Engineer: A helix-borne tryptophan, right beside two small alanines, marks this site on a VapC family toxin from a type II toxin-antitoxin system of Brevundimonas sp.

The target sequence is: MRPYWLDSNILLWWLIDDERLKKQGVRDRLRYARRVMVSVVSPWELWIKQATGKLNRPFEFDEQVVAAWGLELVSPTLADAQLATRLPLLHRDPFDRMIVAQSINRQATLITSDEQLTHYGADVVLL

The starting binder, a nanobody, is: EVQLVESGGGVVQPGGSLRLSCVASRITVSDHIMAWYRQTPGNQRDWLATILFVGRTNYADSVKGRFTVSRDNAKNTVYLQMNSLRPEDTALYYCRDLNGGYWGQGTLVTVSS

Folding the sequences together gives this model.
């Protein structure tokens, strides 16, 4: 069974039980998933959005949240960085490129609401 | 309104055991990620244990091997079995519905001679 990989918005929506997760059965997929993986880049991106006023709520995330929610928090490797630079230049956001690269290198299914991420060759569930 | 009601707290000697219960209303515990936390005065609530949708469990290092989370879906109840209790386990223990963000009222556990 392929692990699921959450992009930053999906992680946030999962933690707050956002109704958008009902689309494409994502909430049910995550309820029954054996492995749900998240890049360390995602809390970094969300904290930046919070600090710059682009997130309309506090984002609290630490190792206890990871453990309590049964998430696997994954740091980038050199191989992830190399792959991120080789992705097509359709999208320049380095956070998105790293998240996609990490999901590909771990043969995961990426869950995202961003259609642009479907173009990099990852296995994608688009909301 | 979702309610979580903890019970089973009390006074116990070091090395003893207690079983805490959390009865849920207006949610189904098997459809939610349910967790136990504890709090000592002046500190944040610390996560202890989680039971996920499919019954998989995770534990904080401080309680691993001594505490066991479980549930009874027919009774809509989550349990925390606490063995080999120590004085540092003295705290107010909370049940939490992680998905809904709801907390119980807490049940006090005191471990002392």
């Amino acid at each position: 069974m392929r692990p699921y990989w959450l992009d930053s918005n999906i992680l946030l929506w999962w933690l707050i039980d956002d109704e958008r997760l009902k689309k494409q059965g994502v909430r049910d997929r995550l309820r029954y998933a054996r492995r749900v993986m998240v890049s360390v880049v995602s809390p970094w991106e969300l904290w930046i959005k919070q600090a710059t006023g682009k997130l309309n709520r506090p984002f609290e995330f630490d190792e206890q949240v990871v453990a309590a929610w049964g998430l696997e928090l994954v740091s980038p490797t050199l191989a992830d960085a190399q792959l991120a630079t080789r992705l097509p230049l359709l999208h320049r956001d380095p956070f998105d490129r790293m998240i996609v690269a990490q999901s590909i290198n771990r043969q995961a299914t990426l869950i995202t609401s961003d259609e642009q991420l479907t173009h990099y060759g990852a296995d994608v569930v688009l909301l | 309104e979702v309610q979580l009601v903890e019970s089973g707290g009390g006074v116990v000697q070091p090395g003893g055991s207690l079983r805490l219960s959390c009865v849920a209303s207006r949610i189904t515990v098997s459809d939610h990620i349910m967790a136990w936390y504890r709090q000592t005065p002046g500190n944040q609530r610390d996560w202890l244990a989680t039971i996920l949708f499919v019954g998989r469990t995770n534990y904080a290092d401080s309680v691993k091997g001594r505490f066991t989370v479980s549930r009874d879906n027919a009774k809509n109840t989550v349990y925390l079995q606490m063995n080999s209790l120590r004085p540092e386990d003295t705290a107010l223990y909370y049940c939490r519905d992680l998905n809904g963000g709801y907390w119980g009222q807490g049940t006090l556990v005191t471990v002392s001679s």

Numbering runs sequentially along each chain, with no antibody scheme. How do they meet?

Analyst: Every structure and binding effect here is computed, not measured. The binder's Ile33 in CDR1 and Leu98 in CDR3 rest against that tryptophan, Trp69. Its framework Trp47 covers the target's Gln64, Ala67 and Ala68, while its CDR2 reaches across to the target's Trp14, Arg31 and Tyr32.

Engineer: The first step changes the binder's valine 54 to leucine and asparagine 99 to histidine. What happens?

Analyst: Val54 in CDR2 lies against the target's Tyr32, and Asn99 in CDR3 only grazes its Trp14, Asp17 and Trp69. Predicted binding is stronger, so this becomes the working design. Leu54 keeps the same partner, while His99 settles against all three residues and hydrogen-bonds to the Trp14 backbone. The ring probably fills that space better, though neither change is isolated.

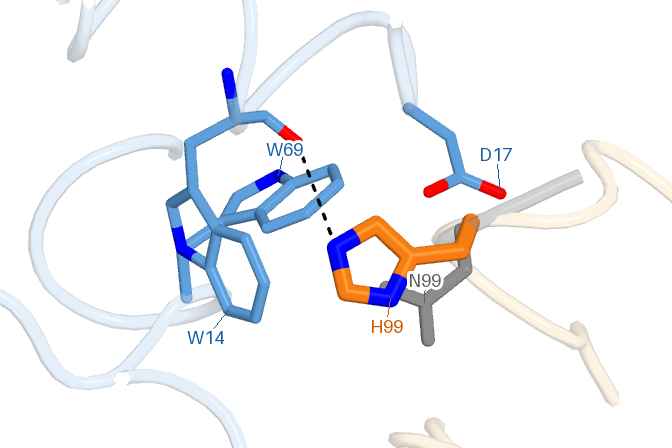
Asparagine 99 to histidine beside target Trp14, Asp17 and Trp69, with the old side chain gray, the new one orange and target residues blue. Each close-up shows one of several predicted models, with close polar atoms joined by dashes; a bond that most other predictions lack is treated as absent in the text.

Engineer: What about aspartate 31 to isoleucine with histidine 32 to tryptophan, in CDR1?

Analyst: Asp31 forms a salt bridge and a backbone hydrogen bond with the target's Arg31, which His32 brushes. The pair is computed to be unfavorable and is dropped. Ile31 merely leans on Arg31, Trp32 finds no lasting partner, and contact with target Trp14 passes from the binder's Phe53 to Ile33. Losing the charge pair is a plausible cost.

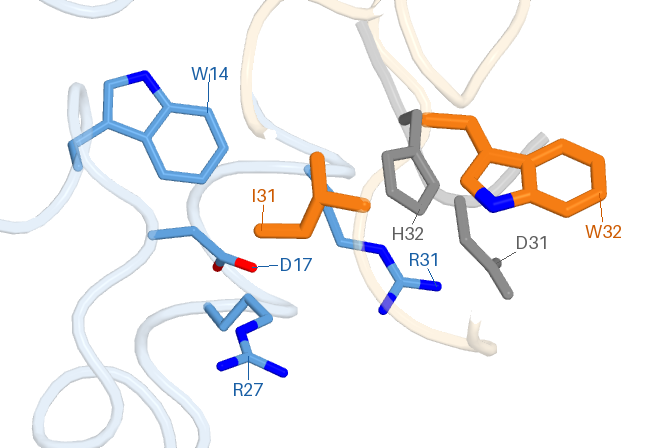
Aspartate 31 to isoleucine and histidine 32 to tryptophan near target Trp14, Asp17, Arg27 and Arg31, with the old binder overlaid on the new pose.

Engineer: And histidine 32 to lysine alone?

Analyst: His32 has just that glancing contact with the target's Arg31. The change is expected to enhance affinity, and Lys32 joins the working design. It holds no steady contact with the target, so the contacts don't explain the gain.

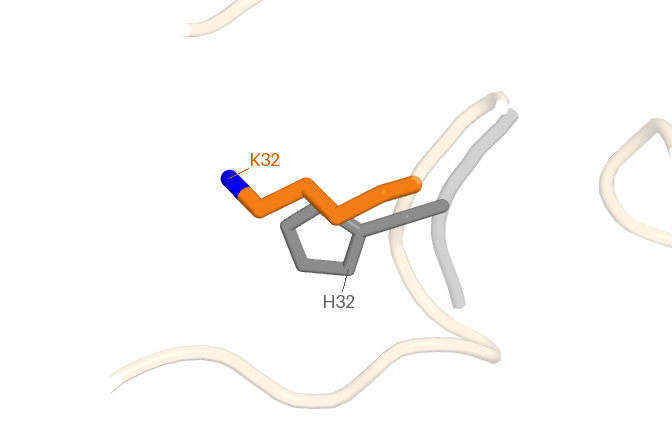
Histidine 32 to lysine, with no target residue near enough to draw.

Engineer: Next door, how does isoleucine 33 to leucine fare?

Analyst: Ile33 sits against the target's Trp69. With leucine, predicted binding is stronger, and the change is kept. Leu33 still meets Trp69, while the binder's His99 gains a hydrogen bond to that tryptophan and contact with target Leu15. The binder's Phe53 leaves target Trp14. Moving the side chain's branch point may let its neighbors seat better.

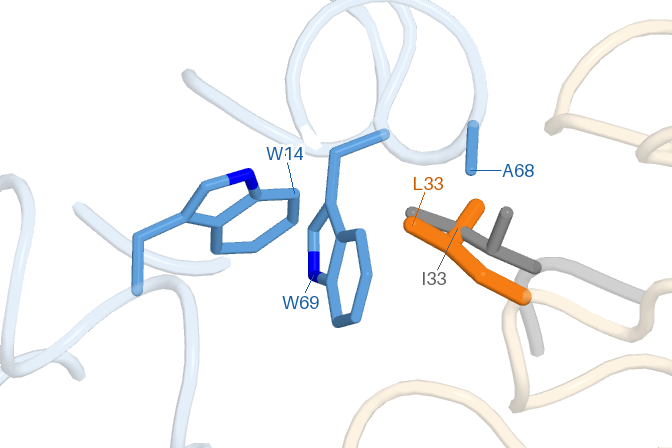
Isoleucine 33 to leucine with target Trp14, Ala68 and Trp69.

Engineer: What does phenylalanine 53 to leucine do?

Analyst: Phe53 in CDR2 lies across the target's Arg31 and Tyr32. Replacing it is expected to reduce affinity, so it stays. Leu53 reaches both residues, but the binder's His99 loses target Leu15. A flat ring probably suits the arginine and tyrosine surfaces better than a smaller, branched group.

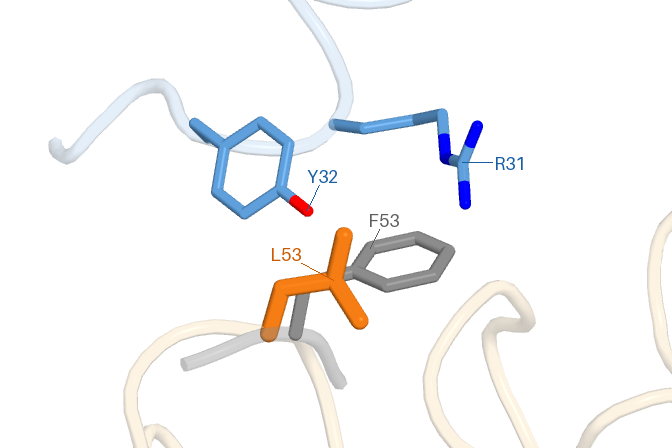
Phenylalanine 53 to leucine beside target Arg31 and Tyr32.

Engineer: In CDR3, what about leucine 98 to methionine?

Analyst: Leu98 nestles against the target's Ala68 and Trp69. Predicted binding is much weaker, and leucine is retained. Met98 has the same partners, yet the binder's His99 loses its Leu15 contact and Trp69 hydrogen bond on the target. Leucine's compact shape may support this loop in a way a flexible chain cannot.

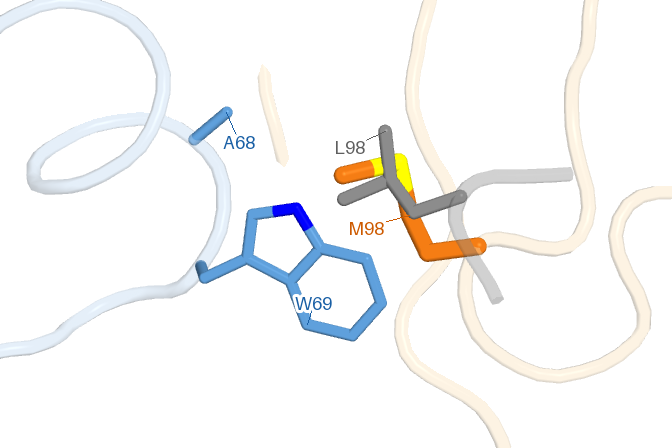
Leucine 98 to methionine beside target Ala68 and Trp69.

Engineer: Suppose phenylalanine 53 to tyrosine comes with leucine 98 to phenylalanine?

Analyst: Phe53 covers the target's Arg31 and Tyr32, and Leu98 its Ala68 and Trp69. This step is computed to be highly unfavorable and is discarded. No reliable binding arrangement emerges, so the new contacts are unknown. Extra bulk could be the trouble at either position.

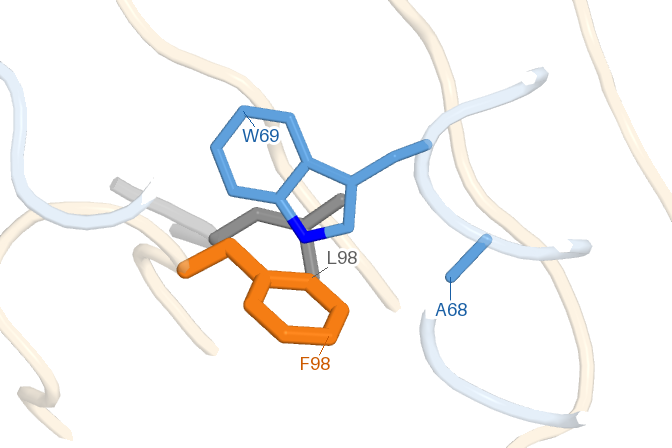
Leucine 98 to phenylalanine with target Ala68 and Trp69.

Engineer: How about phenylalanine 53 to methionine and leucine 54 to methionine?

Analyst: Both old residues touch the target's Tyr32, and Phe53 also meets its Arg31. The pair is expected to reduce affinity sharply, leaving the working design as it is. The methionines keep those partners, but the binder's Lys32 now lies near the like-charged Arg31. Its Arg56 loses a hydrogen bond to the target's Ala33 backbone, and its His99 again loses the Leu15 contact and Trp69 bond. The disturbance seems to spread across the interface.

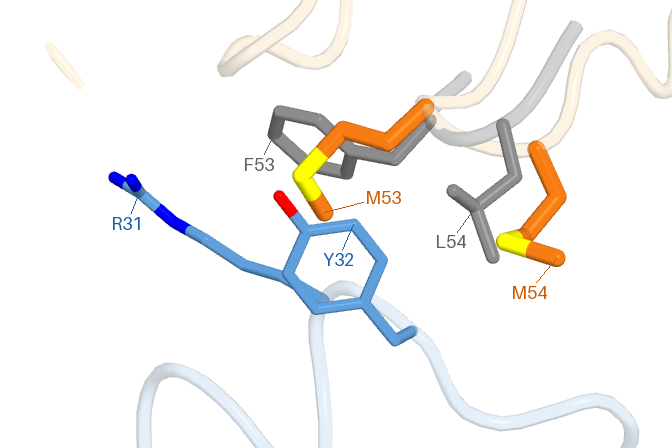
Phenylalanine 53 to methionine and leucine 54 to methionine beside target Arg31 and Tyr32.

Engineer: And asparagine 58 to methionine with leucine 98 to valine?

Analyst: Asn58 in CDR2 hydrogen-bonds to the target's Ala67 backbone, while Leu98 contacts its Ala68 and Trp69. Predicted binding is far weaker, and neither change is kept. The binder's placement is too uncertain to assign contacts. Valine may be too short, but its effect cannot be separated from methionine's.

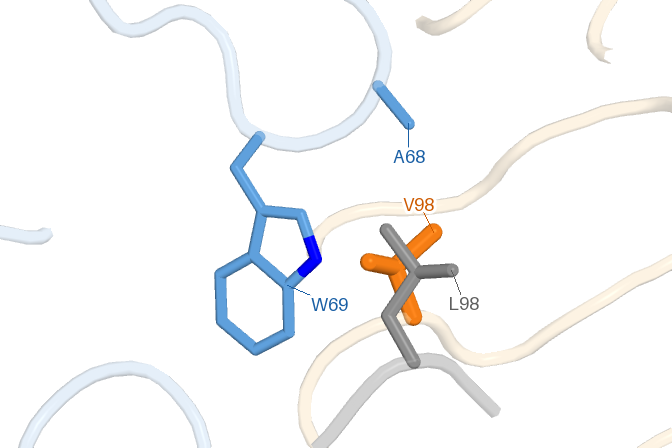
Leucine 98 to valine with target Ala68 and Trp69.

Engineer: What follows from aspartate 31 to tyrosine?

Analyst: In the working design, Asp31 hydrogen-bonds through its backbone to the target's Arg31. Tyrosine is computed to be unfavorable, so aspartate remains. The backbone bond survives, though the binder's His99 loses target Leu15. A negative charge near the arginine may help even when no salt bridge appears.

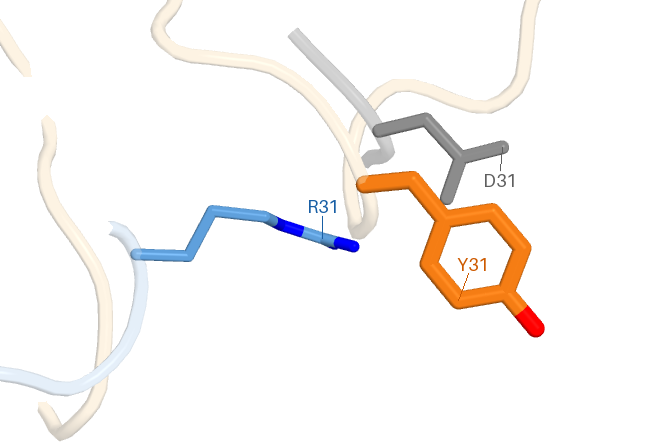
Aspartate 31 to tyrosine beside target Arg31.

Engineer: What about leucine 98 to tyrosine plus histidine 99 to tyrosine?

Analyst: Leu98 meets the target's Ala68 and Trp69. His99 touches target Trp14, Leu15, Asp17 and Trp69, hydrogen-bonding to Trp69 and the Trp14 backbone. A large reduction in affinity is expected, and the pair is set aside. The modelled complex has no trustworthy arrangement, possibly because two larger rings overcrowd this patch.

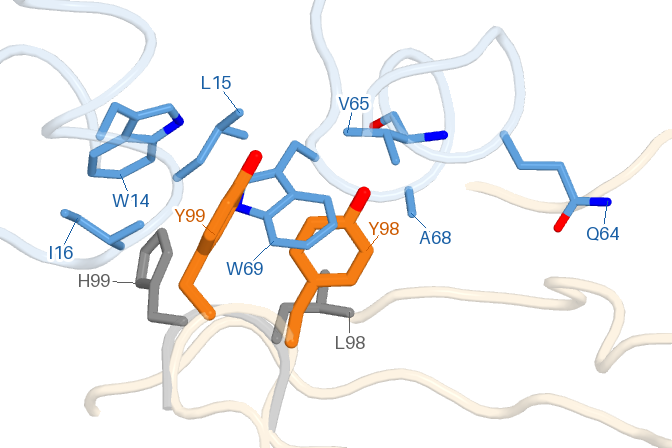
Leucine 98 to tyrosine and histidine 99 to tyrosine, overlaid on the earlier design's pose, among target residues including Trp14, Leu15, Ala68 and Trp69.

Engineer: Also in CDR3, how does arginine 96 to isoleucine fare?

Analyst: Arg96 only skims the target's Trp69. Predicted binding becomes much weaker, so arginine stays. Ile96 has no persistent target contact, and the binder's His99 loses target Leu15. The contacts hardly explain so large an effect; arginine may help shape the loop.

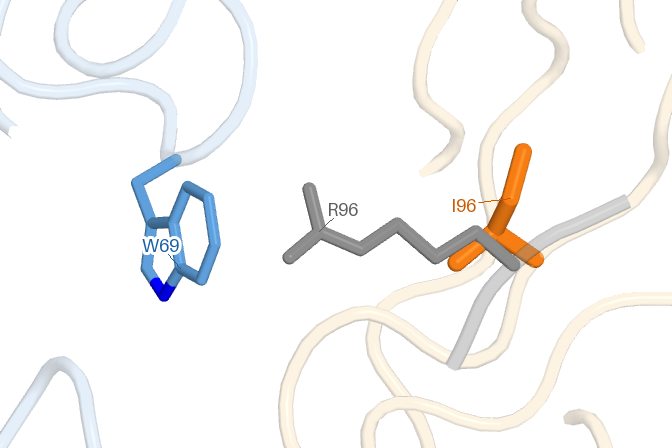
Arginine 96 to isoleucine with target Trp69.

Engineer: In CDR2, what about leucine 52 to tyrosine with leucine 54 to glutamate?

Analyst: Leu52 lightly touches the target's Ala68, Trp69 and Gly70, and Leu54 rests on its Tyr32. Predicted binding is essentially unchanged, and the working design stands. Tyr52 lies against Trp69 and Gly70 and hydrogen-bonds to the Gly70 backbone, while Glu54 keeps Tyr32. The cost of taking polar groups out of water might offset the added contacts.

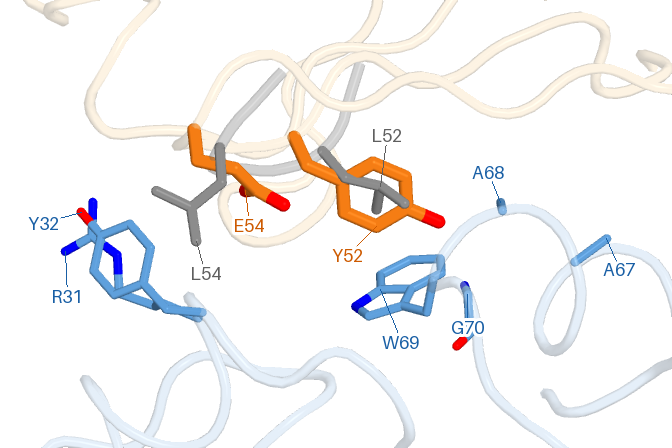
Leucine 52 to tyrosine and leucine 54 to glutamate among target residues including Tyr32, Ala68, Trp69 and Gly70.

Engineer: And leucine 54 to serine with asparagine 58 to leucine?

Analyst: Leu54 contacts the target's Tyr32, and Asn58 bonds to its Ala67 backbone. Together the changes are computed to be favorable, and both enter the working design. Ser54 still meets Tyr32, while Leu58 gives up the hydrogen bond and only brushes target Ala67 through Gly70. The binder's Thr50 also loses its packing against target Ala68, and its Arg56 the bond to target Ala33. These losses leave the gain unexplained, and neither change can take sole credit.

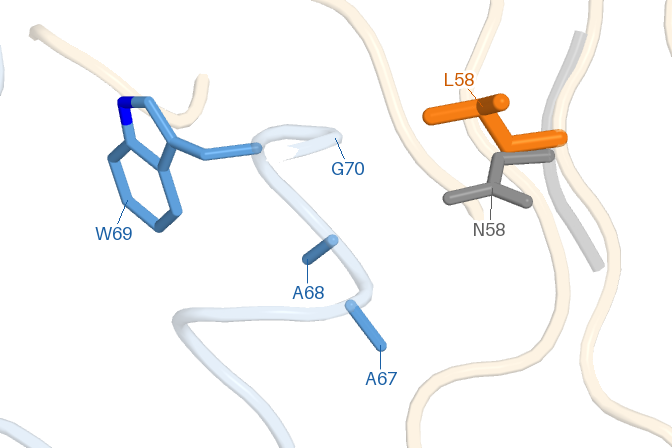
Asparagine 58 to leucine beside target Ala67, Ala68, Trp69 and Gly70.

Engineer: What if aspartate 31 to tyrosine accompanies serine 54 to arginine?

Analyst: Asp31 now forms a salt bridge with the target's Arg31, and Ser54 touches its Tyr32. This step is expected to reduce affinity greatly and is not kept. Tyr31 makes only a backbone hydrogen bond to Arg31, and Arg54 stays on Tyr32. Removing a negative charge and adding a positive one probably suits this arginine-rich stretch poorly.

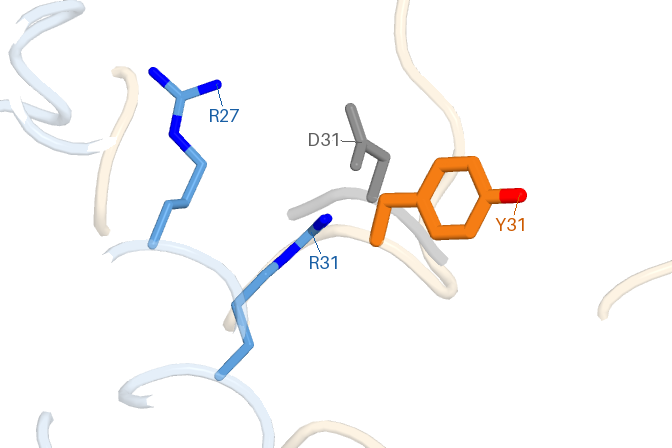
Aspartate 31 to tyrosine with target Arg27 and Arg31.

Engineer: How about phenylalanine 53 to leucine with serine 54 to glutamine?

Analyst: Phe53 spans the target's Arg31 and Tyr32, sharing the latter with Ser54. Predicted binding is far weaker, so both old residues remain. The replacements keep the same partners, which explains little. Leu53 alone is unfavorable in an earlier working design, so losing the ring likely contributes, and glutamine may add to the cost.

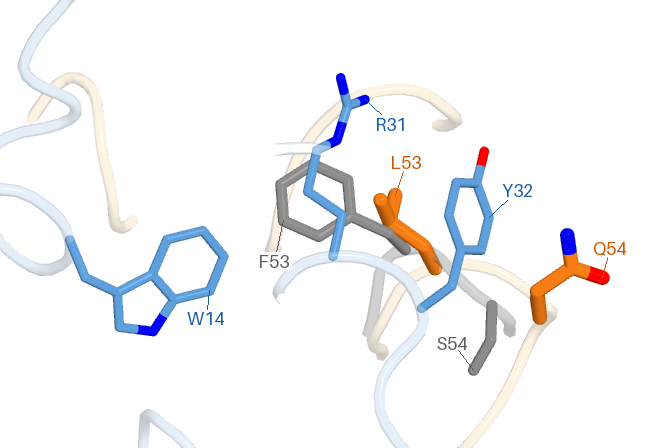
Phenylalanine 53 to leucine and serine 54 to glutamine near target Trp14, Arg31 and Tyr32.

Engineer: And threonine 50 to methionine with phenylalanine 53 to glutamate?

Analyst: Thr50 in CDR2 hydrogen-bonds to the target's Ala68 backbone, and Phe53 covers its Arg31 and Tyr32. The combination is computed to be strongly unfavorable and is dropped. The binder docks differently, with Met50 against target Pro88 and Glu53 in a salt bridge with target Arg2. Removing both the hydroxyl and the ring probably undermines the original fit.

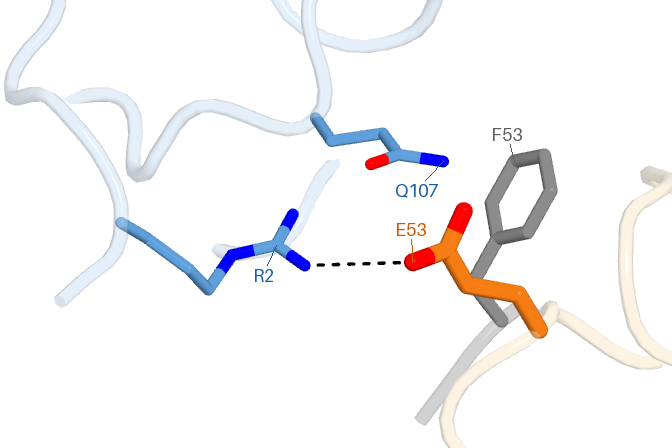
Phenylalanine 53 to glutamate near target Arg2 and Gln107, with the old binder overlaid on the new pose.

Engineer: What does leucine 98 to phenylalanine do by itself?

Analyst: Leu98 still rests on the target's Ala68 and Trp69. With the ring, predicted binding is much weaker, so leucine stays. Phe98 keeps both partners, and the binder's Trp47 gains packing against target Gln64. However, its Phe53 loses target Tyr32, and its His99 no longer lies against target Trp14. The bulkier group may nudge the binder out of position.

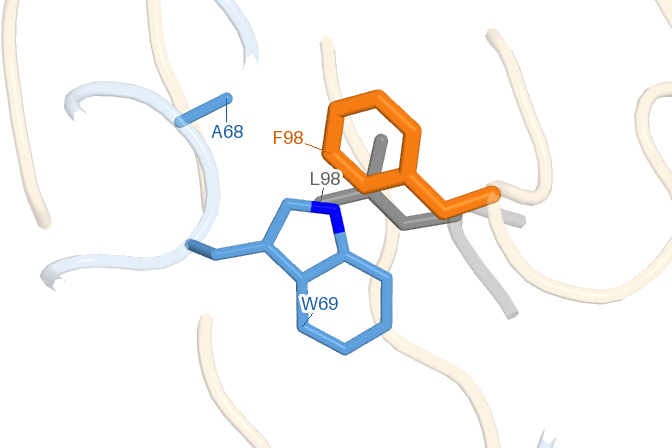
Leucine 98 to phenylalanine beside target Ala68 and Trp69.

Engineer: Which design comes out best overall?

Analyst: The working design carrying Lys32, Leu33, Ser54, Leu58 and His99: EVQLVESGGGVVQPGGSLRLSCVASRITVSDKLMAWYRQTPGNQRDWLATILFSGRTLYADSVKGRFTVSRDNAKNTVYLQMNSLRPEDTALYYCRDLHGGYWGQGTLVTVSS

Its predicted binding is far stronger than the starting nanobody's, and its interface is modelled with confidence.

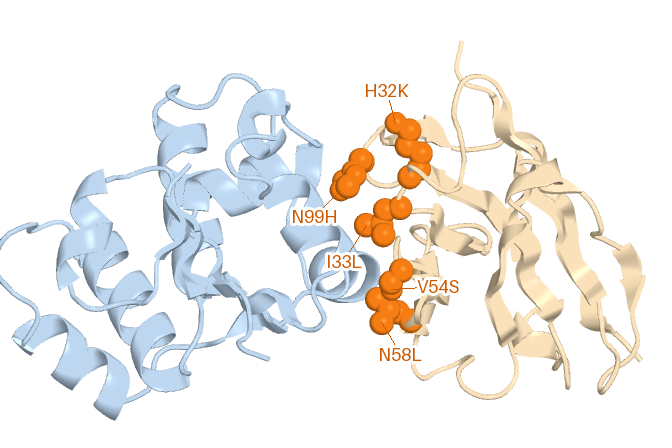
The whole final complex, with the target pale blue, the binder pale orange and side chains that differ from the start as orange spheres.

Engineer: So what does this target want from a binder?

Analyst: The predictions favor a close fit around the target's Trp69, supplied by leucines at binder positions 33 and 98. Histidine at 99 links that patch to target Trp14, Leu15 and Asp17, although its benefit is never isolated. The binder's Trp47 and Thr50 hold the target helix around Ala68, with backbone hydrogen bonds from its Arg45 and Trp47 to target Gln64.

Around the target's Arg31 and Tyr32, they favor a binder with negatively charged aspartate at 31 and a phenylalanine ring at 53. They also prefer the binder's Lys32 and Arg96, despite little direct contact, and its Ser54 and Leu58 as a pair.

They argue against longer or aromatic side chains at binder position 98, giving up the ring at 53, and removing the charge at 31 or 96. Keeping the same contact partners is not enough here, since a side chain of another shape can still weaken predicted binding.